Substitutions in a minibinder against cytidylate kinase

The target is cytidylate kinase from Pyrobaculum arsenaticum: MVVVAVSGQPGSGKTTIAREIARVLKVPLVSSGTLFREMATKMGIDFLEFHKYAESNPEIDKSVDTAAVERAKAGNVVLEGHLTAWVVRPYADVCIYLKASPEVRARRVALRDGKSLEEAYREVTEREELNRRRYLAIYGIDIKDLSIFDLVVDTSFLSVNDAVRISVDFTCTTLSFKYSKKVC

The starting binder is: MDELFVEWLLMWIEDPELYRKFEKEVYRTNKEMRRSQRRLRRKFKEFMKKRKEGKATPEDYEEFGKEFYKWVRLKIKYYREFKKEEEKKGGLSQ

This is the structural model for those sequences.
Amino acid sequence: MVVVAVSGQPGSGKTTIAREIARVLKVPLVSSGTLFREMATKMGIDFLEFHKYAESNPEIDKSVDTAAVERAKAGNVVLEGHLTAWVVRPYADVCIYLKASPEVRARRVALRDGKSLEEAYREVTEREELNRRRYLAIYGIDIKDLSIFDLVVDTSFLSVNDAVRISVDFTCTTLSFKYSKKVC
Amino acid sequence: MDELFVEWLLMWIEDPELYRKFEKEVYRTNKEMRRSQRRLRRKFKEFMKKRKEGKATPEDYEEFGKEFYKWVRLKIKYYREFKKEEEKKGGLSQ
Repeated sequence: MVVVAVSGQPGSGKTTIAREIARVLKVPLVSSGTLFREMATKMGIDFLEFHKYAESNPEIDKSVDTAAVERAKAGNVVLEGHLTAWVVRPYADVCIYLKASPEVRARRVALRDGKSLEEAYREVTEREELNRRRYLAIYGIDIKDLSIFDLVVDTSFLSVNDAVRISVDFTCTTLSFKYSKKVC
Repeated sequence: MDELFVEWLLMWIEDPELYRKFEKEVYRTNKEMRRSQRRLRRKFKEFMKKRKEGKATPEDYEEFGKEFYKWVRLKIKYYREFKKEEEKKGGLSQ
């Protein structure tokens, strides 16, 4: 019953890493951001407008996090999201945190979203501080406290392939030890 | 409140292929679900228009929320029925 949780800063590569871990372990990936986007799709409403609605209705975010916890209890899953590792820690075998410098994260966001580097830099720095305040107020979780993670990877100077390899190797090694058999 | 949303989320998280089959079938065959879908979209558009104009009231938030919960309840109801019928097809020894 394998449970891996991946969290990290915006633009750190966490979704890519979580997807590859899930592929190697042959278990489903549950991504909080994907769930939220799929809610809007299933409702037949615009994602950006739904996001704005949800900002004034924190019960939606809490429901996504609660669903992640319930899924973690059932096992055999990789869960990914901004708060995911903290909320599912009691049920996770491995928790990984991905980070990168604000400059690197801004470049990745700018390319992804088609916006200027200056605009992306402001977004990733301001959004990080707003999220920290929000998560501390709502959940009592300080996302700057990384003590719950088994591995912290700074991806600022890593290729995608290197970050994947490091994260997969750590996960496979840890799980093989915990379950006394080769997991990957 | 969050209990219904969590239940709905878990339905597609736990078995995405079955849920996808359900959605194709329910919108093809169920008038009540189609009506609820159309009303939800209409109420959301009306609410967001008021919000953009700075005219949204607490009553407007509540009205959309009620429609959202009605829609979720129908999804849960019809998914449970669908899943039970699918289990009969695949799980019965005769």

All structures and binding effects described here are computed predictions, not measurements.

In the first trial, the predicted effect of I13L/F44Y/W71F on binding is strongly negative. In the starting binder, I13 on helix 1 lies against target V30, L35 and R71, F44 on helix 3 meets target I45, E49 and Y53, and W71 on helix 4 rests on target K42 and M43. Each substitution is conservative, yet the variant cannot be placed reliably on the target, and no single change can be blamed. The starting binder remains the working design.

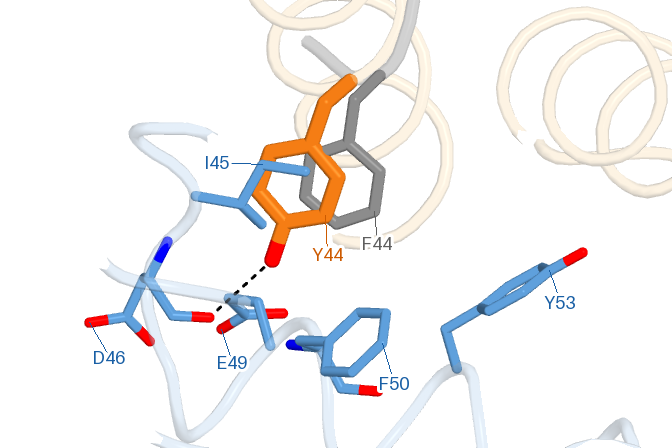
Binder F44Y beside target I45, E49, F50 and Y53, with the old side chain gray, the new one orange and target residues blue. In every panel, a dashed line is a polar contact in that particular model; the text goes by what most predictions agree on, which may be fewer bonds.

The binder carrying W12F/W71F is predicted to underperform the working design. On helix 1, F12 keeps the tryptophan's contacts with target L35, M39 and K42 and adds E38. F71 holds target M43 but loses K42, as does binder W8. Thinner packing around this lysine may explain the decline, and the pair is dropped.

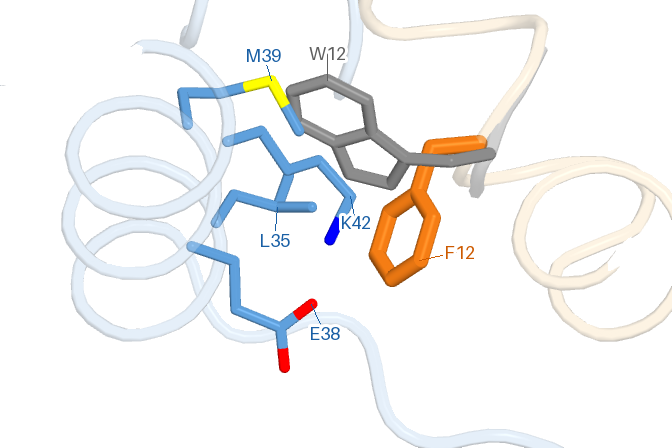
Binder W12F beside target L35, E38, M39 and K42.

In the next trial, W12T/E23Y sharply reduces predicted binding. Binder W12 covers target L35, M39 and K42, whereas E23 on helix 2 only grazes that lysine. No dependable complex emerges for the variant. Threonine is plausibly too small and polar to replace an aromatic ring, though the new tyrosine may also contribute. Neither is kept.

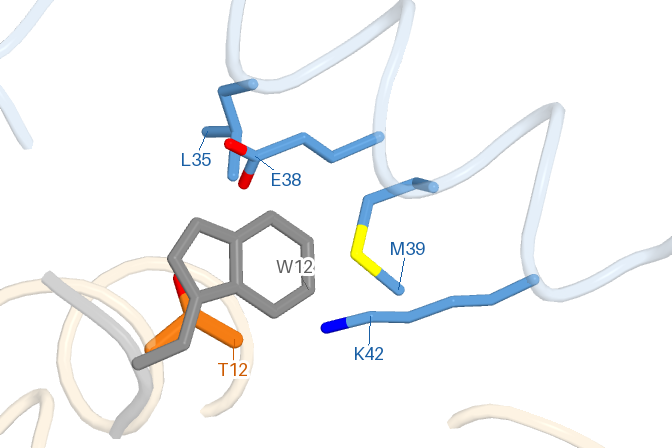
Binder W12T beside target L35, E38, M39 and K42.

The computed effect of I13V/Y19W/F64Y is strongly negative. Valine shortens the side chain facing target V30, L35 and R71, tryptophan enlarges the helix 2 ring beside target K42, and tyrosine adds a hydroxyl on helix 4 near target Y53. The variant's position on the target is too uncertain to show which matters, and all are discarded.

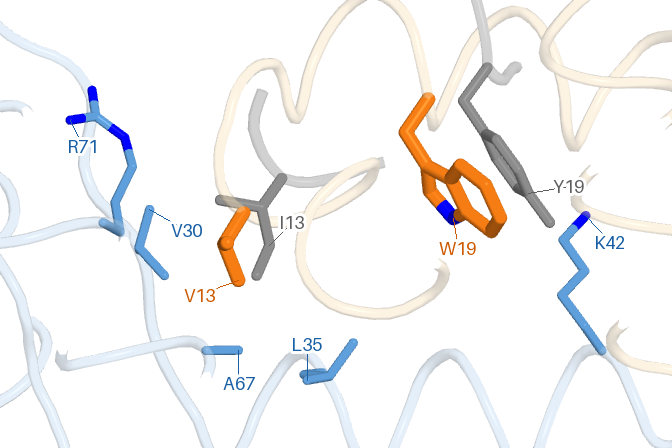
Binder I13V/Y19W with target V30, L35, K42, A67 and R71.

With Y19F alone, the binder is expected to bind less well than the working design. The ring still meets target K42 without its hydroxyl, and binder E23 gains a salt bridge to that lysine, while binder K52 loses one to target E49. These mixed changes do not clearly explain the decline. Y19 stays.

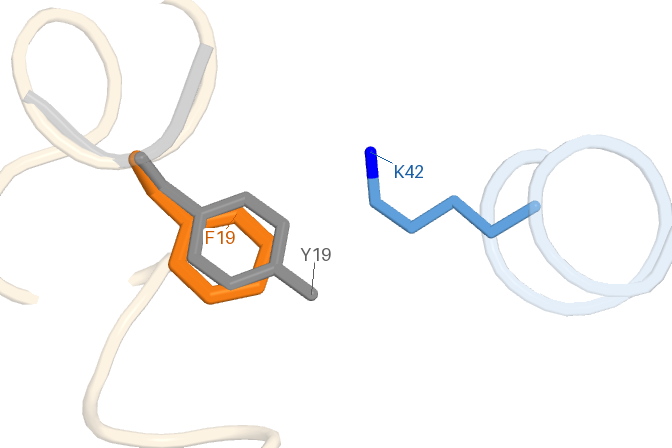
Binder Y19F beside target K42.

The combination Y19F/Q37R/R41K greatly weakens modelled binding and leaves no trustworthy bound arrangement. On helix 3 of the working design, Q37 hydrogen bonds to the backbone of target M43, and R41 lies against target G44. A long, charged arginine may fit poorly where glutamine meets the backbone, but its effect is not isolated, and Y19F is already unfavorable. The set is rejected.

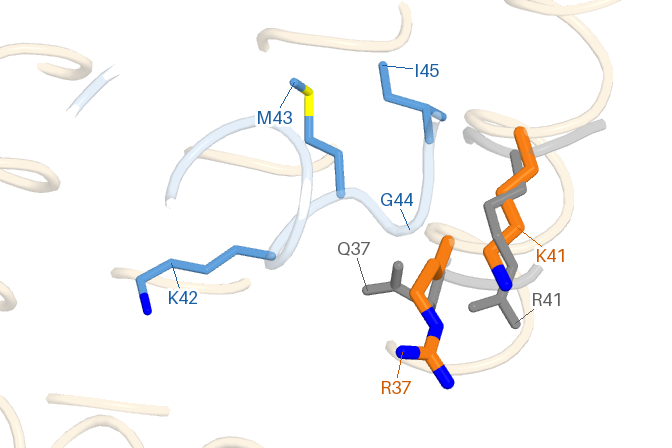
Binder Q37R/R41K with target K42, M43, G44 and I45.

The predicted effect of G65E is positive. G65 on helix 4 only brushes target Y53, and the glutamate makes no persistent target contact, although binder R51 gains a hydrogen bond to target S56. Glutamate favors a helix much more than glycine does, so the benefit may come from a steadier helix 4. G65E enters the working design.

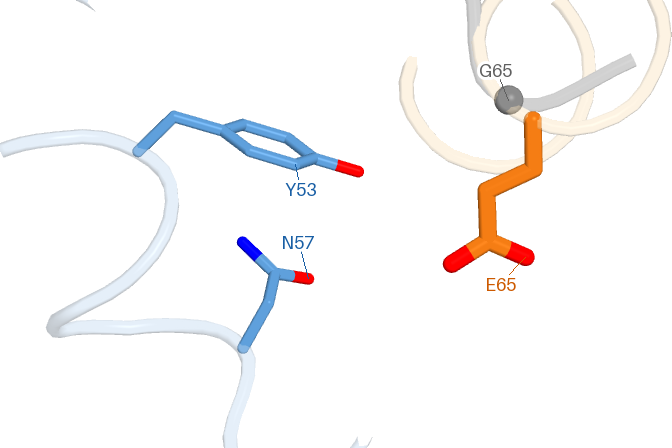
Binder G65E near target Y53 and N57.

The binder carrying R51D roughly matches the working design in predicted binding. Aspartate at this helix 3 position gives up the hydrogen bond to target S56, while binder M48 picks up a contact with target K52. That hydrogen bond therefore seems to contribute little. With no gain, the working design keeps R51.

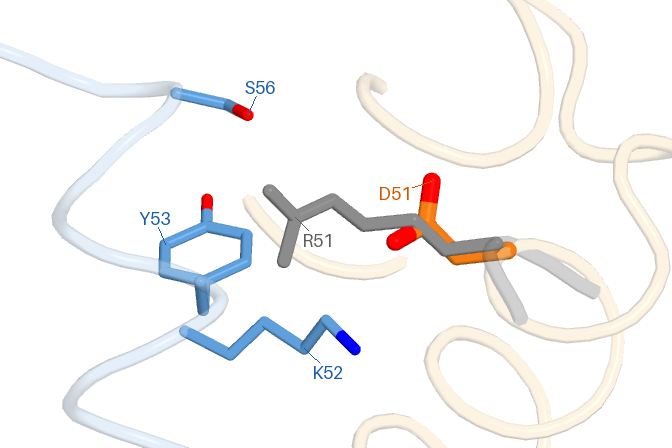
Binder R51D near target K52, Y53 and S56.

Introducing D2E/W12F/Q37R severely reduces computed binding. Beforehand, binder D2 skims target E59 and S63, W12 covers target L35, E38, M39 and K42, and Q37 bonds to the backbone of target M43. The variant has no reliable placement and is set aside. Q37R has now appeared in two such collapses, which makes it a suspect without proving it responsible.

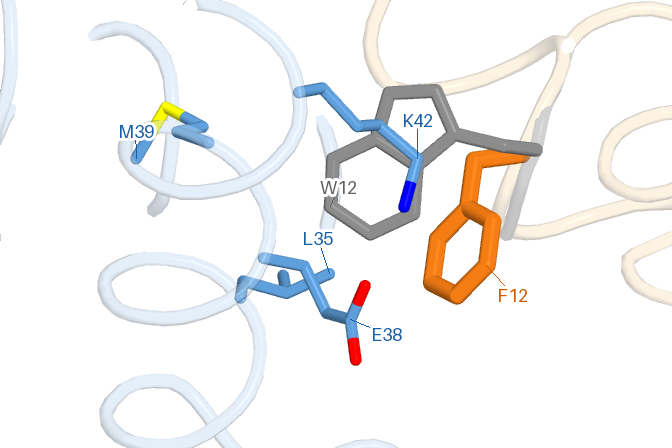
Binder W12F with target L35, E38, M39 and K42.

The modelled effect of F5Q/Y19W/Y61T is neutral. On helix 1, F5 contacts target M39, I60 and S63, of which glutamine retains only S63. Binder W19 still meets target K42, and T61 on helix 4 loses the tyrosine's faint contact with target N57. New hydrogen bonds from binder E65 to target Y53 and N57 may offset the lost packing. The working design is unchanged.

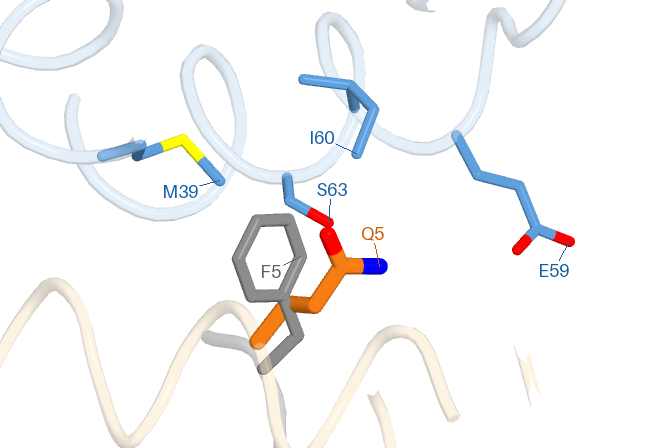
Binder F5Q with target M39, E59, I60 and S63.

A binder with W8F/L9I/Y19M is predicted to fall far short of the working design. On helix 1, W8 normally lies against target M39 and K42, and L9 sits among target M39, S63, V64 and A67. Binder Y19 also flanks target K42. Shrinking one ring and removing another may strip packing from that lysine, but no credible complex is available to check this. None is retained.

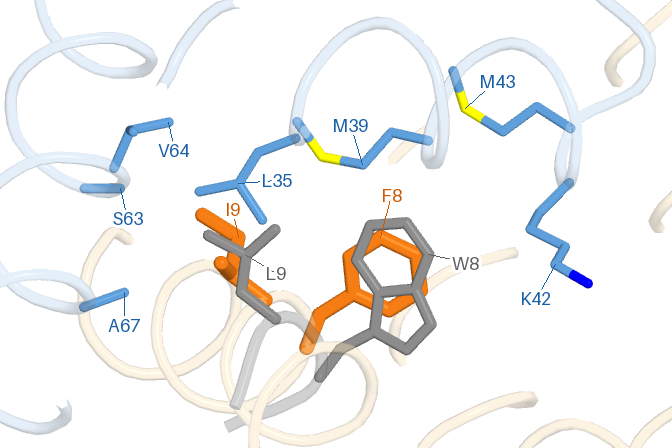
Binder W8F/L9I with target M39, K42, S63, V64 and A67.

In this binder, L9I/Y19F/W71F leaves predicted binding about the same. Binder I9 keeps the leucine's partners, F19 stays on target K42, and F71 meets target K42 and M43. Binder E23 gains a salt bridge to target K42, while F5 loses target M39 and S63. Each substitution appeared earlier in a poorer variant, so their effects seem to depend on the surrounding sequence. They are not adopted.

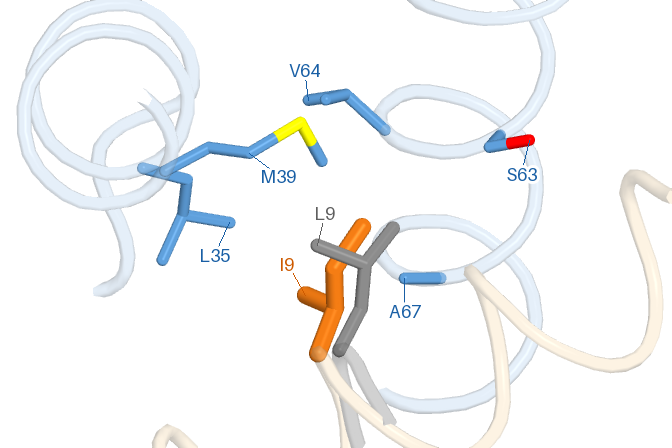
Binder L9I among target L35, M39, S63, V64 and A67.

The computed effect of W12F alone is neutral. The smaller ring keeps target L35 and K42 but releases E38 and M39, while binder L9 reaches target L35 and binder E23 pairs with target K42. Phenylalanine appears sufficient here, suggesting that the loss with D2E/W12F/Q37R required at least one of the other substitutions. The working design stays as it is.

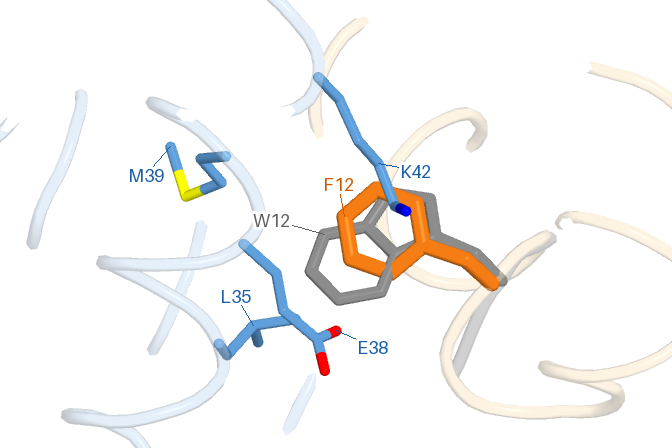
Binder W12F against target L35, E38, M39 and K42.

The binder carrying R41Q/F47L is predicted to outperform the working design. Both positions lie on helix 3. Q41 keeps the arginine's contact with target G44 and adds a hydrogen bond to its backbone, while binder Q37 gains one to the backbone of target K42. L47 contacts target Y53 as the phenylalanine did. An amide can both donate and accept hydrogen bonds, which plausibly suits this exposed backbone, although the leucine may share the credit. Both are carried forward.

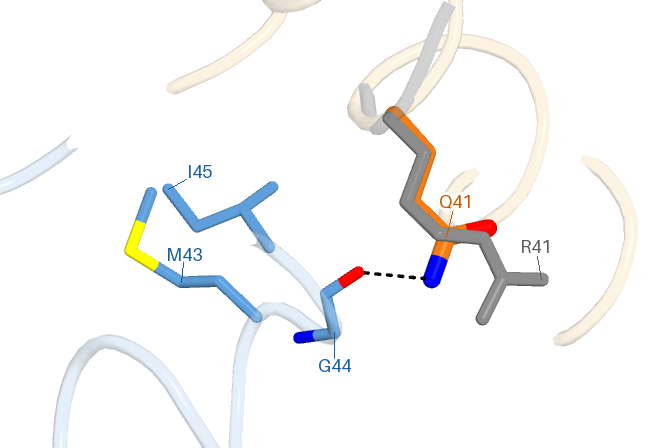
Binder R41Q beside target M43, G44 and I45.

Adding W12F/M33L/K75V slightly boosts predicted binding. F12 again retains target L35 and K42. Position 33 on helix 3 makes no lasting target contact with either side chain, and V75 on helix 4 loses the lysine's marginal contact with target K42. Binder E23 forms a salt bridge to target K42, and Q41 adds a hydrogen bond to the backbone of target M43. Removing a positive charge near the target's lysine may help, but this is not tested separately. All three join the working design.

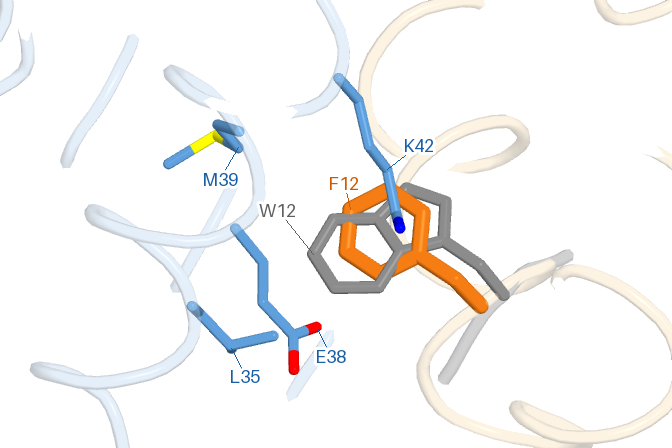
Binder W12F next to target L35, E38, M39 and K42.

The predicted effect of L9W/Q41W is strongly negative. W9 keeps the leucine's partners, adds target L35 and F36, and hydrogen bonds to target S63. W41 keeps the backbone bond to target G44 and reaches I45, but loses the bond to M43. Meanwhile binder F5 loses target M39 and S63, and W8 loses target K42. The bulky rings seem to gain their contacts at the expense of the surrounding fit, and both are rejected.

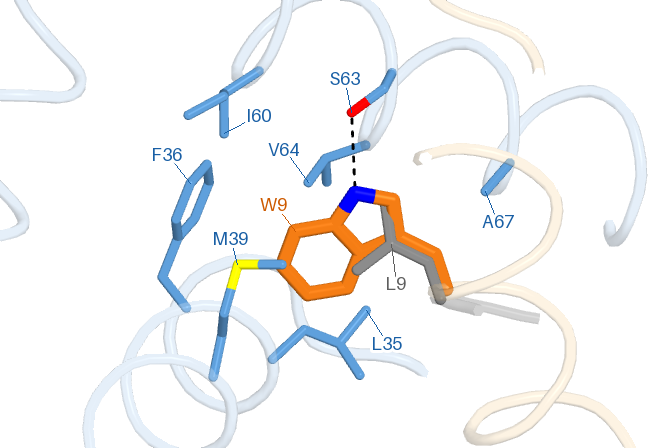
Binder L9W among target L35, F36, M39, S63, V64 and A67.

With E23Q, the binder is expected to match the working design. The neutral amide loses the salt bridge and only grazes target K42, while binder M1 gains contact with target E59 and binder D2 no longer sits close to that like charge. Either the salt bridge is worth little or these shifts compensate for it. E23 stays.

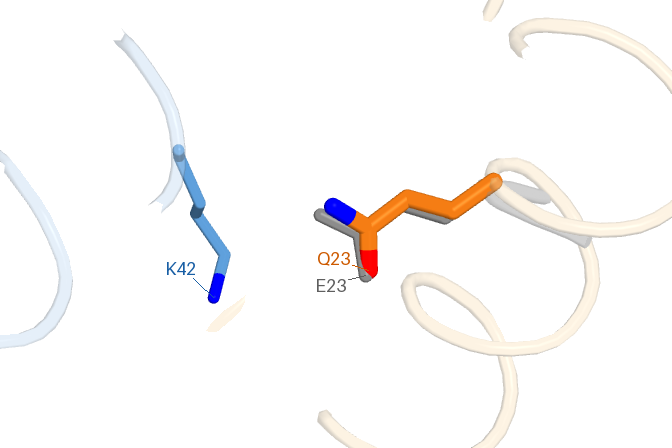
Binder E23Q beside target K42.

Together, F12W/R51F/F68W do not appreciably alter modelled binding. W12 regains target E38 and M39, and F51 loses the arginine's hydrogen bond to the backbone of target K52. On helix 4, W68 extends beyond target M43 to M39, F50, Y53 and I60, but binder F5 loses target M39, I60 and S63. Packing appears to be redistributed with no net benefit, so the set is not kept.

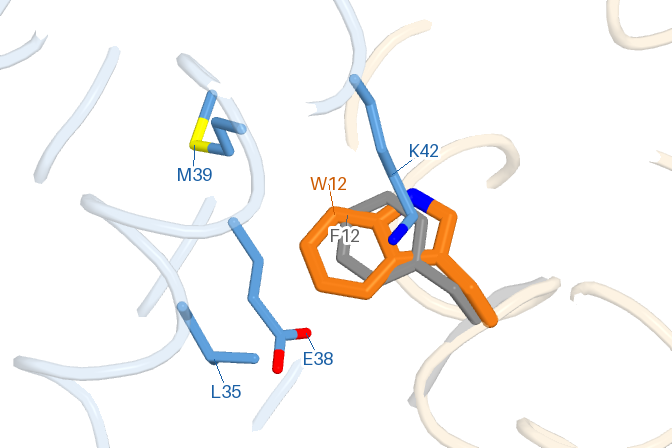
Binder F12W with target L35, E38, M39 and K42.

The computed effect of L40V is neutral. The shorter side chain on helix 3 largely withdraws from target M43, while binder F64 comes into contact with that methionine and Q41 reaches target I45. Neighboring residues may make up for the lost bulk. L40 is retained.

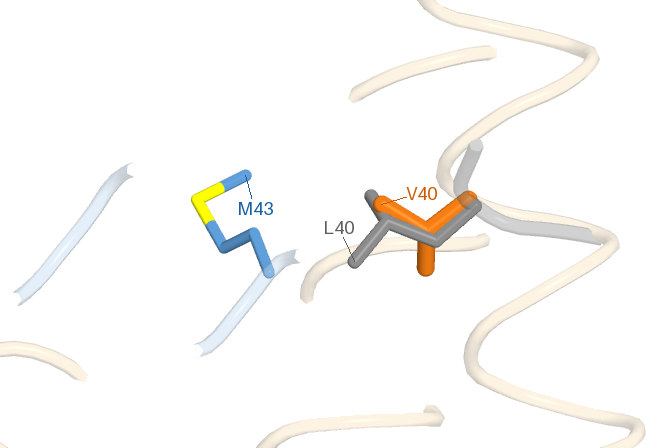
Binder L40V beside target M43.

The best design overall carries W12F/M33L/R41Q/F47L/G65E/K75V. Its interface is modelled with confidence, and it is predicted to bind far better than the starting binder. Its sequence is: MDELFVEWLLMFIEDPELYRKFEKEVYRTNKELRRSQRRLQRKFKELMKKRKEGKATPEDYEEFEKEFYKWVRLVIKYYREFKKEEEKKGGLSQ

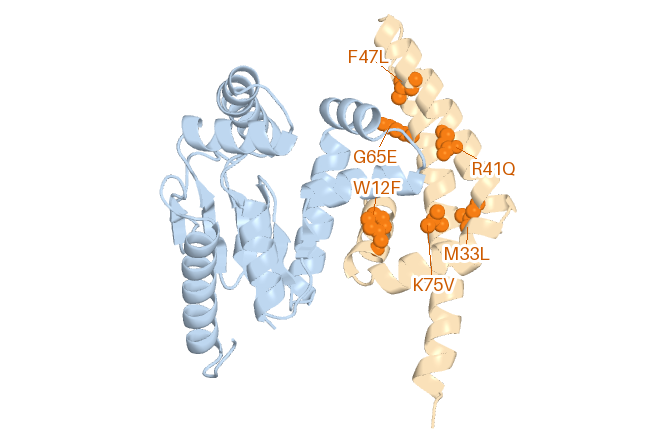
The final complex, with the target pale blue, the binder pale orange and side chains that differ from the start as orange spheres.

For this target, the predictions favor a hydrophobic face on binder helix 1, where F5, V6, W8, L9, L10, F12 and I13 cover the surface around target L35, M39, S63 and A67. Position 9 suits leucine, with isoleucine tolerated in one combination, and position 12 accepts either phenylalanine or tryptophan. Binder Y19, F68 and W71 supply aromatic rings around target K42 and M43, while F44, L47, Y61 and F64 provide aromatic and aliphatic packing around target Y53.

The favored polar contacts come from glutamines at binder positions 37 and 41, which hydrogen bond to the target backbone from K42 to G44. Glutamate is preferred to glycine at binder position 65, and in the final model it bonds to target Y53. The charged contacts of binder E23 and R51 appear individually dispensable.

The predictions discourage threonine at binder position 12, arginine at 37, tryptophans at 9 and 41, and changes to I13, although each was tried only alongside other substitutions. They favor keeping the hydrophobic fit intact and bonding to exposed target backbone over adding bulk simply to reach more of the surface.